# Nanobody design against an Asteraceae glutathione transferase

Target, a glutathione transferase from Asteraceae: MPNDAYEKAQARFWVKFIAEKCHRAIFKVISSHGEEQAVAEAHEQLQFLENELNVRGNKFFGGDNIGLVDICAGYTVFWAGAAEEAIGTEVVVTKDKFPKIREWCDNCINCQVVKDGLPPRESLVAYYKGWFGKP

Starting nanobody, numbered sequentially rather than by an antibody scheme: QVQLVESGGGLVQPGGSLRLSCAASRSIFFYPELGWYRQAPGKERESVASHLYNVLPEYADSVKGRFTISRDNAKNTVYLQMNSLKPEDTAVYYCTTRPFFGGERSWGQGTQVTVSS

A model of the two together, with the target as the first chain:
């Protein structure tokens, strides 16, 4: 079906967007300890994703079943949350600005295929304190 | 940053098996992408297998069904099980990881695999 090729291209685009654009922007926030311009840039990238999730209206990116886009996003948000805790900020994926992304990522990390690959949160926070934390 | 050391290469006959190991100097639990690349003489380095976001193995078409990537987080080690080896699998095999949030990719020094009669 023509939509299969389109849907594959969409999934590939959004995986790349999350893994490169969102990841890079979040890295700038974490490494700068929440500098205002870095936060604004990260929010701009996350807003594209929030808008797309709202338009699709599904539990998962492609429908009722978890796929690669969902795994990529859930992983990214889980790691970002741990990194933010390590540096003492809460400015990247806030519930008030990105409620759809937050709900979506919670759904993803509760899937067994994702949950099995997640490190203990406290261990990840400690790891990030070693890299980005300041006393 | 992370240092990677490959081992387990060698000379093997066609149809044989080898298991490559990659020891990491830091916990591999925290790296979203771990993988294996190879470079045959006179050719460009190519991706062989990767483990994306700790959950999704991907393989080059030429090795699907024959190679399996796995990891042991407790030992900070990544493995590549290579079965039904062919002469065209002859190459230096490199372990690689990409750090968090778009940092630089790290590479090991490589281990030689030679598949020959």

All structures and binding effects here come from computation, not experiment.

## Candidate 1

Y53M/F100V makes predicted binding stronger, and the candidate becomes the parent. In CDR2, Tyr53 lies against target Cys72 and Tyr75. Met53 keeps Cys72 and reaches Val15, Ala19, His23 and Trp79, so a flexible chain may suit this largely nonpolar surface better than a ring. In CDR3, Val100 retains the contact with target Trp79. The pose also shifts, and neither mutation can take sole credit.

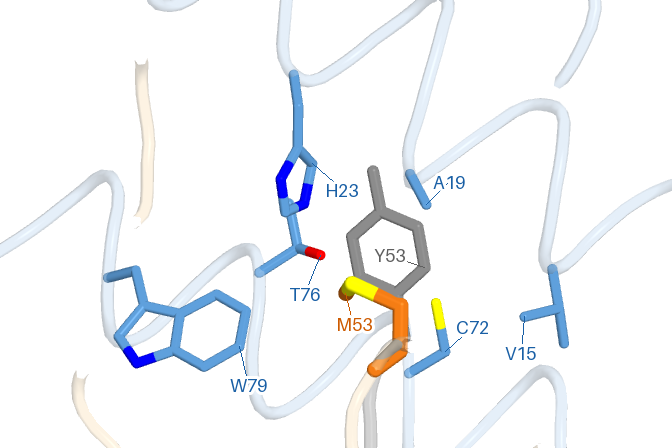
Y53M among target Val15, Ala19, His23, Cys72 and Trp79, with the old side chain in gray (overlaid on the new pose), the new one in orange and target residues in blue. Each close-up shows one of several predicted models, with close polar atoms joined by dashes; some don't hold up in repeat predictions, and the text doesn't count them.

## Candidate 2

With L56N/E58D, predicted affinity falls, and the parent stays. Its CDR2 sets Leu56 against target Arg12 and Val15, while Glu58 forms salt bridges with Arg12 and Lys16. The candidate cannot be placed reliably. Asparagine offers less nonpolar surface, and aspartate may be too short to reach the positive charges.

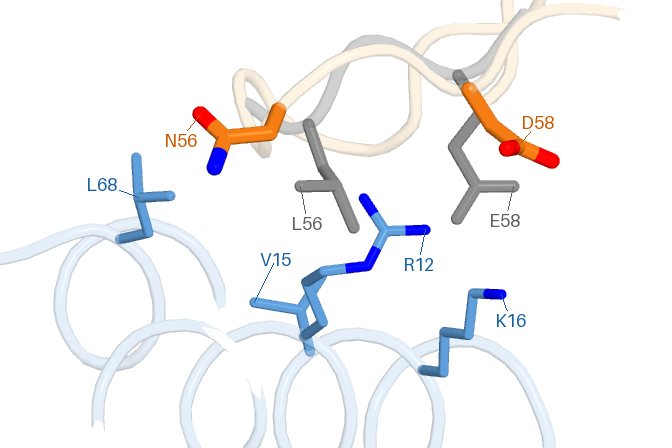
L56N/E58D overlaid on the parent's pose, near target Arg12, Val15 and Lys16.

## Candidate 3

F29L/F101T gives much stronger predicted binding, and both mutations are carried forward. In CDR1, Leu29 keeps the contacts of Phe29 with target Gly117, Leu118 and Pro119, gives up Tyr75, and meets Trp79 through a backbone hydrogen bond. In CDR3, Thr101 leaves the pocket that Phe101 fills, lined by target His23, Ile26, Phe27, Trp79, Ala80, Ala83 and Tyr128. It instead hydrogen-bonds to Trp131 and touches Phe132.

Binder Asn54 and Val55 also gain target Tyr75. Improved seating of the loops may outweigh the vacated pocket, but the mutations' separate effects are unknown.

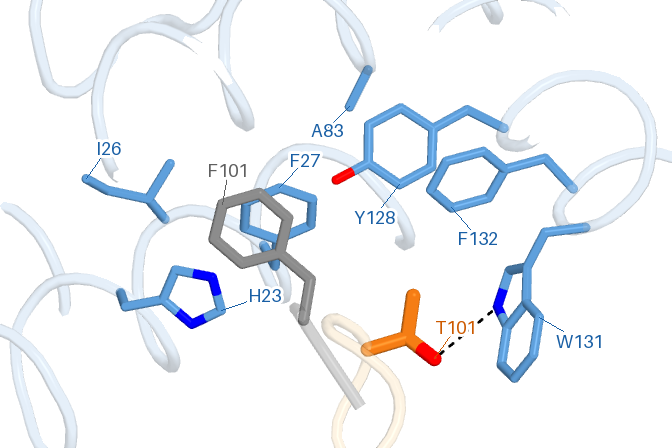
F101T with target His23, Phe27, Tyr128, Trp131 and Phe132.

## Candidate 4

R26G/L29Y/L56P is predicted to be severely damaging and is dropped. In the parent, Arg26 touches target Tyr127, Leu29 sits against the Gly117–Pro119 loop, and Leu56 meets Arg12 and Val15. No dependable pose emerges for the candidate. Glycine removes a side chain, tyrosine adds bulk and a hydroxyl, and proline constrains CDR2; any of these could be responsible.

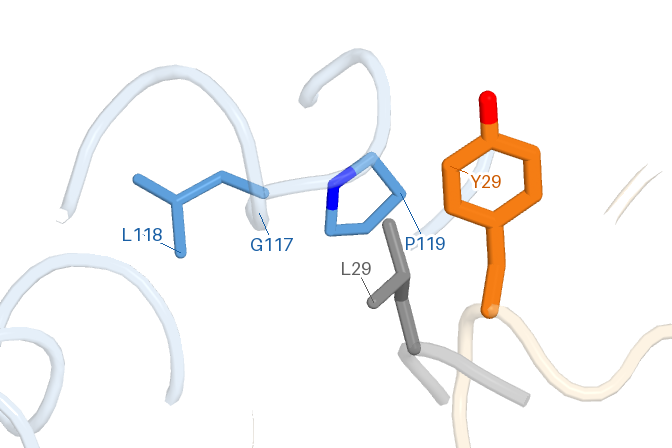
L29Y beside target Gly117, Leu118 and Pro119.

## Candidate 5

Predicted affinity falls sharply with P32T/L56A/V100R, so the parent is kept. Its Pro32 rests on target Trp79, Leu56 on Arg12 and Val15, and Val100 on His23, Phe27 and Tyr128. The new arrangement is uncertain, but alanine would cover less surface, and arginine would bring a charge into aromatic surroundings.

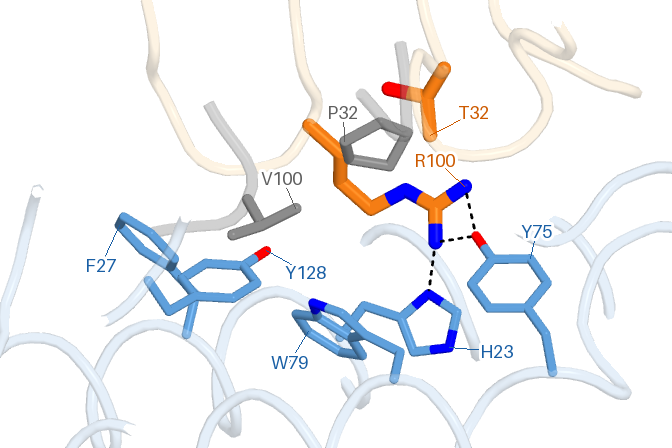
P32T/V100R near target His23, Phe27, Trp79 and Tyr128.

## Candidate 6

R26M/L29D/Y31L leaves predicted binding much weaker and is not retained. Met26 still touches target Tyr127, but Leu31 loses the hydrogen bond and packing that Tyr31 has with that residue. Asp29 only grazes target Pro119, giving up the rest of the loop and the hydrogen bond to Trp79. The pose shifts, and binder Met53 loses target His23. A charge at the nonpolar site of Leu29 is a plausible contributor.

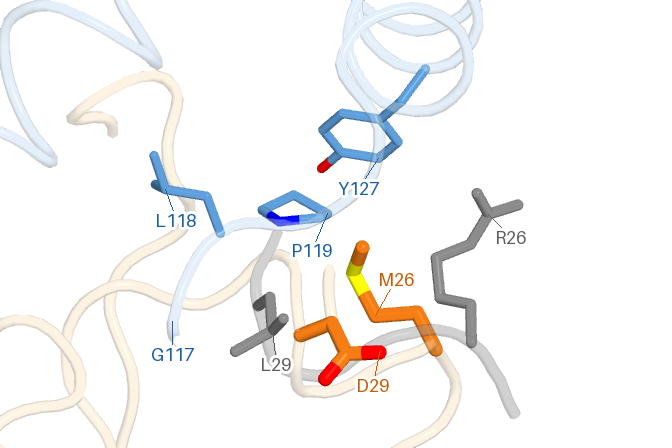
R26M/L29D beside target Gly117, Leu118, Pro119 and Tyr127.

## Candidate 7

For F30W/Y31H, predicted affinity drops steeply, and the parent stands. Its Phe30 nestles among target Pro119, Ser123, Leu124 and Tyr127, with Tyr31 hydrogen-bonded to Tyr127. The candidate's position is unresolved. Tryptophan may be too large for that niche, and histidine may not reproduce the hydrogen bond.

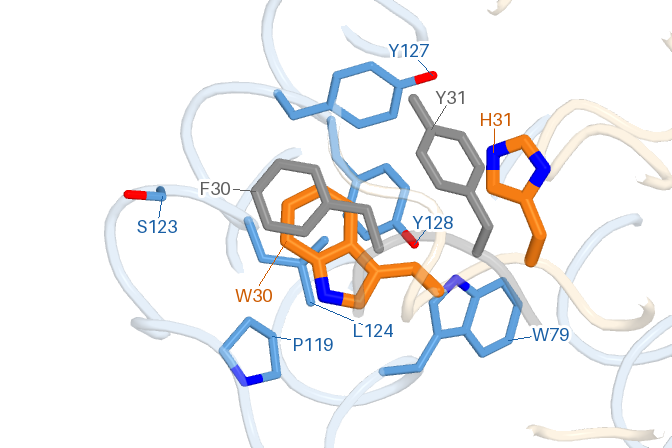
F30W/Y31H near target Pro119, Ser123, Leu124 and Tyr127.

## Candidate 8

V55L/T101K is set aside because predicted binding is far weaker. The parent's Val55, in CDR2, fits among target Val15, Ile71, Cys72 and Tyr75, while Thr101 engages Trp131 and Phe132. Without a trustworthy pose, the cause is open: leucine may crowd a compact site, or lysine may be poorly accommodated among aromatic rings.

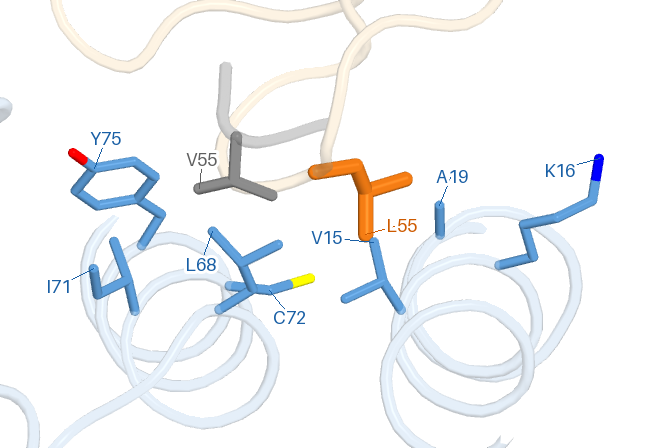
V55L overlaid on the parent's pose, among target Val15, Ile71, Cys72 and Tyr75.

## Candidate 9

P32K/L52V/T101L is predicted to do heavy damage, and the parent is unchanged. There, Pro32 touches target Trp79, Leu52 in CDR2 meets Lys16 and Ala19, and Thr101 hydrogen-bonds to Trp131. The candidate has no credible docked arrangement. Valine shortens the reach of position 52 and Leu101 lacks a hydroxyl, but the loss cannot be assigned to one mutation.

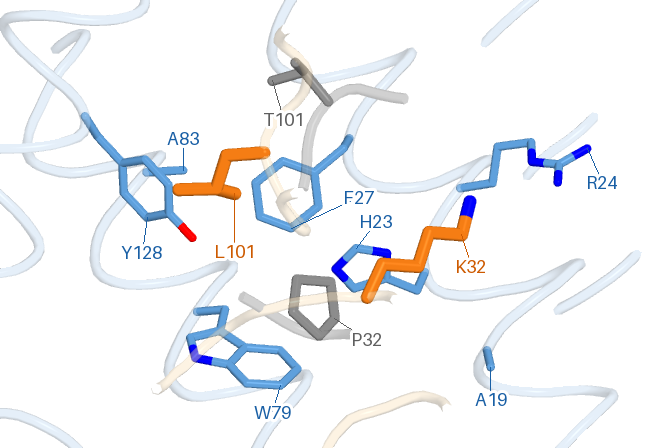
P32K/T101L overlaid on the parent's pose, near target Ala19, His23, Phe27 and Trp79.

## Candidate 10

M53S/P99W lowers predicted affinity greatly and goes no further. Met53 spans target Ala19, His23, Cys72 and Trp79, whereas Ser53 merely brushes Ile71, Cys72 and Tyr75. In CDR3, Trp99 touches target Trp131 just as Pro99 does. The binder moves, and its Leu29 loses the hydrogen bond to target Trp79. Serine is probably too small to replace methionine's packing.

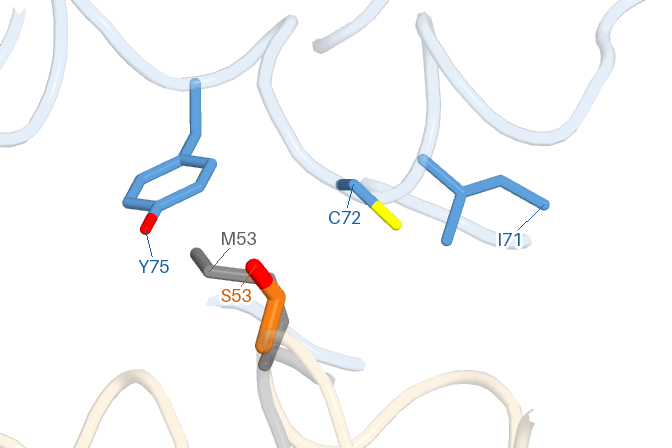
M53S near target Ile71, Cys72 and Tyr75, with the parent overlaid on the new pose.

## Candidate 11

Predicted binding is much weaker with L52P/P99V, which is discarded. The parent's Leu52 contacts target Lys16 and Ala19, and its Pro99 contacts Trp131. No reliable complex is available to explain the result. Adding a proline to CDR2 and removing one from CDR3 could reshape either loop.

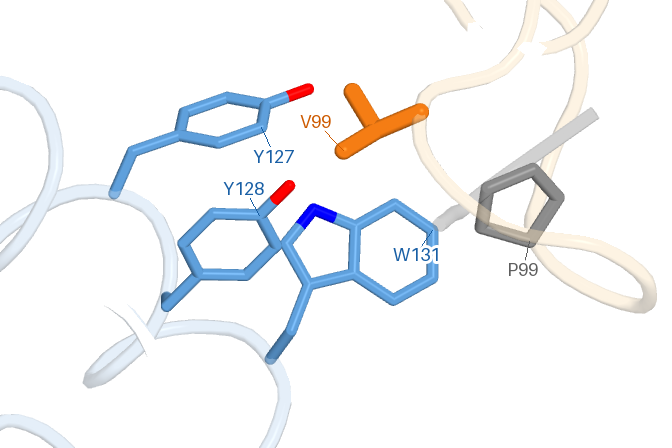
P99V near target Tyr127, Tyr128 and Trp131.

## Candidate 12

Y31F/P32K/T101W is predicted to be advantageous and becomes the parent. Phe31 loses the hydrogen bond to target Tyr127 and only skims Trp79. Lys32 trades proline's contact with Trp79 for hydrogen bonds to target His23 and the Ala19 backbone. Trp101 gives up Trp131 but refills the pocket once held by Phe101, keeps Phe132, and hydrogen-bonds to the His23 backbone. Binder Arg98 also gains a salt bridge with target Glu20.

Tryptophan seems well suited here, pairing a broad ring with a hydrogen-bond donor, although its effect is not isolated. P32K also appears in candidate 9, so its value may depend on the accompanying mutations.

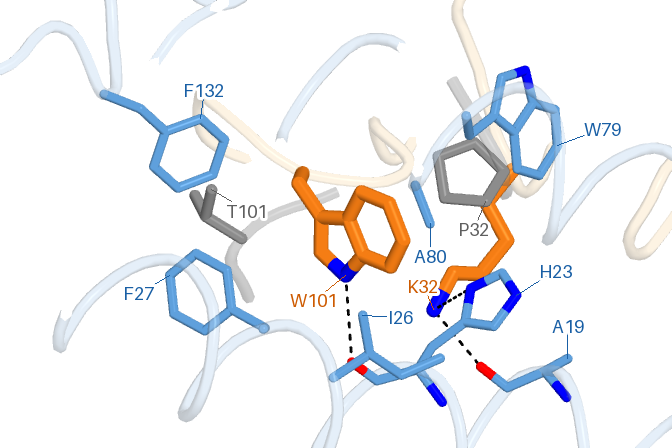
P32K/T101W among target Ala19, His23, Ile26, Phe27, Trp79 and Phe132.

## Candidate 13

F30G/W101L weakens predicted binding, so candidate 12 remains the parent. Gly30 makes a backbone hydrogen bond with target Gly117 but abandons the niche formed by Pro119, Ser123, Leu124 and Tyr127. Leu101 keeps target His23, Trp79 and Ala80 and bonds to Tyr128 through its backbone, while losing Ile26, Phe27, Ala83, Phe132 and the hydrogen bond to His23. The new bonds apparently do not compensate for the lost aromatic packing.

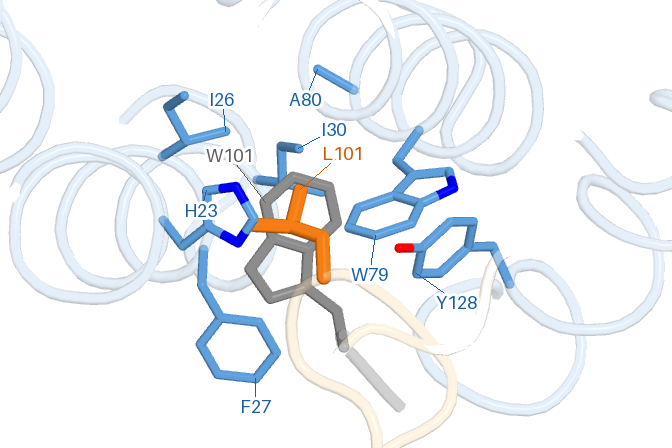
W101L among target His23, Ile26, Phe27, Trp79, Ala80 and Tyr128.

## Candidate 14

K32S/V100M/G103V brings a large fall in predicted affinity and is not adopted. Ser32 touches target Trp79 but lacks lysine's hydrogen bonds to Ala19 and His23. Met100 adds His23 to valine's contact with Trp79, and CDR3 position 103 remains marginal to the interface. The salt bridge from binder Arg98 to target Glu20 also disappears, so lost polar contacts are a likely cause.

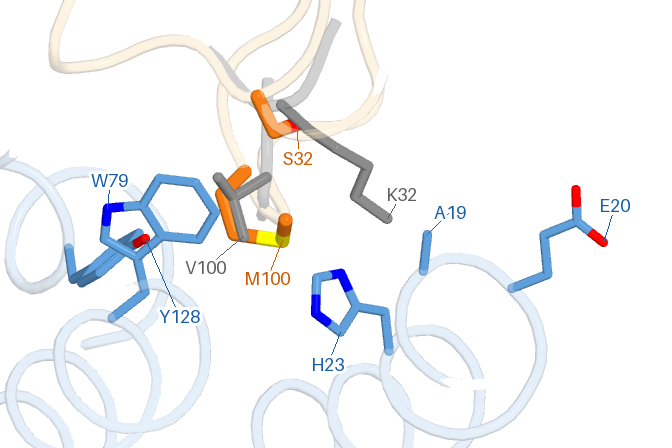
K32S/V100M near target Ala19, Glu20, His23 and Trp79.

## Candidate 15

With V55M/G103N, predicted binding is far weaker, and the parent is retained. Its Val55 lies among target Val15, Leu68 and Ile71, while Gly103 makes only glancing contact with Tyr127 and Trp131. The candidate's placement is uncertain. As in candidate 8, a larger residue 55 may crowd its site; alternatively, CDR3 may need glycine's flexibility.

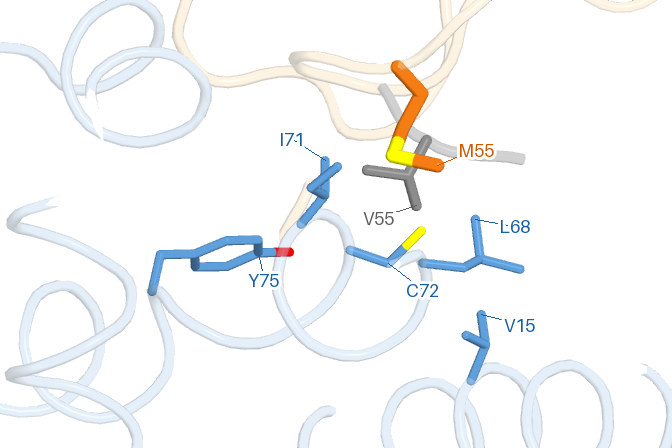
V55M among target Val15, Leu68, Ile71, Cys72 and Tyr75.

## Candidate 16

L29Y/F31M/L52S is predicted to be highly damaging and is rejected. In the parent, Leu29 lies along target Gly117–Pro119, Phe31 hardly reaches Trp79, and Leu52 covers Ala19. The candidate yields no convincing pose. Tyr29 may fit the loop poorly, and Ser52 would reduce nonpolar contact, but neither is tested alone.

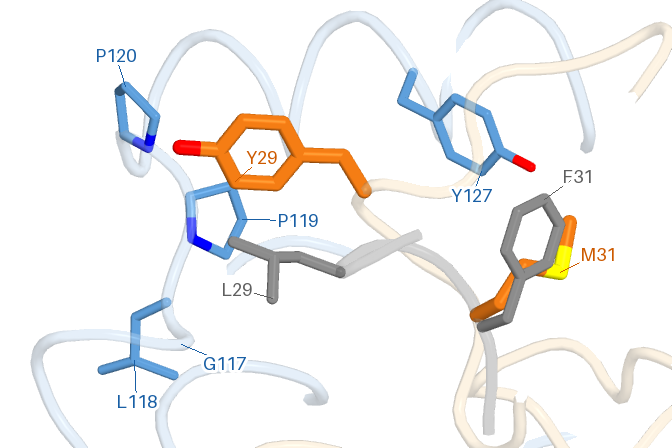
L29Y/F31M near target Gly117, Leu118, Pro119 and Tyr127.

## The final design and what the target wants

Candidate 12 is the best overall. It carries F29L/Y31F/P32K/Y53M/F100V/F101W relative to the start, with much stronger predicted binding and a confidently modelled interface.

Final sequence: QVQLVESGGGLVQPGGSLRLSCAASRSILFFKELGWYRQAPGKERESVASHLMNVLPEYADSVKGRFTISRDNAKNTVYLQMNSLKPEDTAVYYCTTRPVWGGERSWGQGTQVTVSS

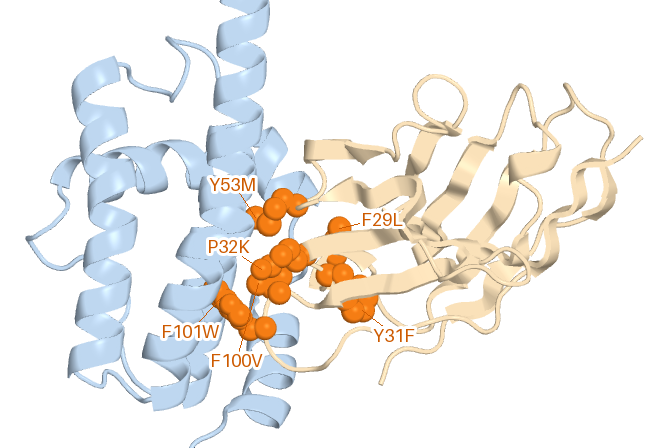
The final complex, with the target in pale blue, the binder in pale orange and side chains that differ from the start as orange spheres.

The predictions favor nonpolar side chains sized to each site, though these preferences are inferred from mutations made in combination. In CDR1, leucine at 29 suits the target's Gly117–Pro119 loop, and phenylalanine at 30 suits the niche by Leu124 and Tyr127. In CDR2, flexible Met53 spans target Ala19, His23, Cys72 and Trp79, supported by Leu52, compact Val55 and Leu56. In CDR3, Val100 rests on target Trp79, and Trp101 fills the pocket around His23, Phe27 and Tyr128. Threonine at 101 also appears in an improved design, using Trp131 instead.

The favored polar contacts come from long side chains: binder Glu58 to target Arg12 and Lys16, Arg98 to Glu20, and, in the final design's context, Lys32 to Ala19 and His23.

The predictions argue against aspartate or tyrosine at binder position 29, enlarging Val55, and replacing Phe30, Leu52, Leu56, Pro99 or Gly103 with the residues tried. They also disfavor shortening Met53 or Glu58, and placing positive charges at 100 or 101, where the target presents mostly aromatic surface.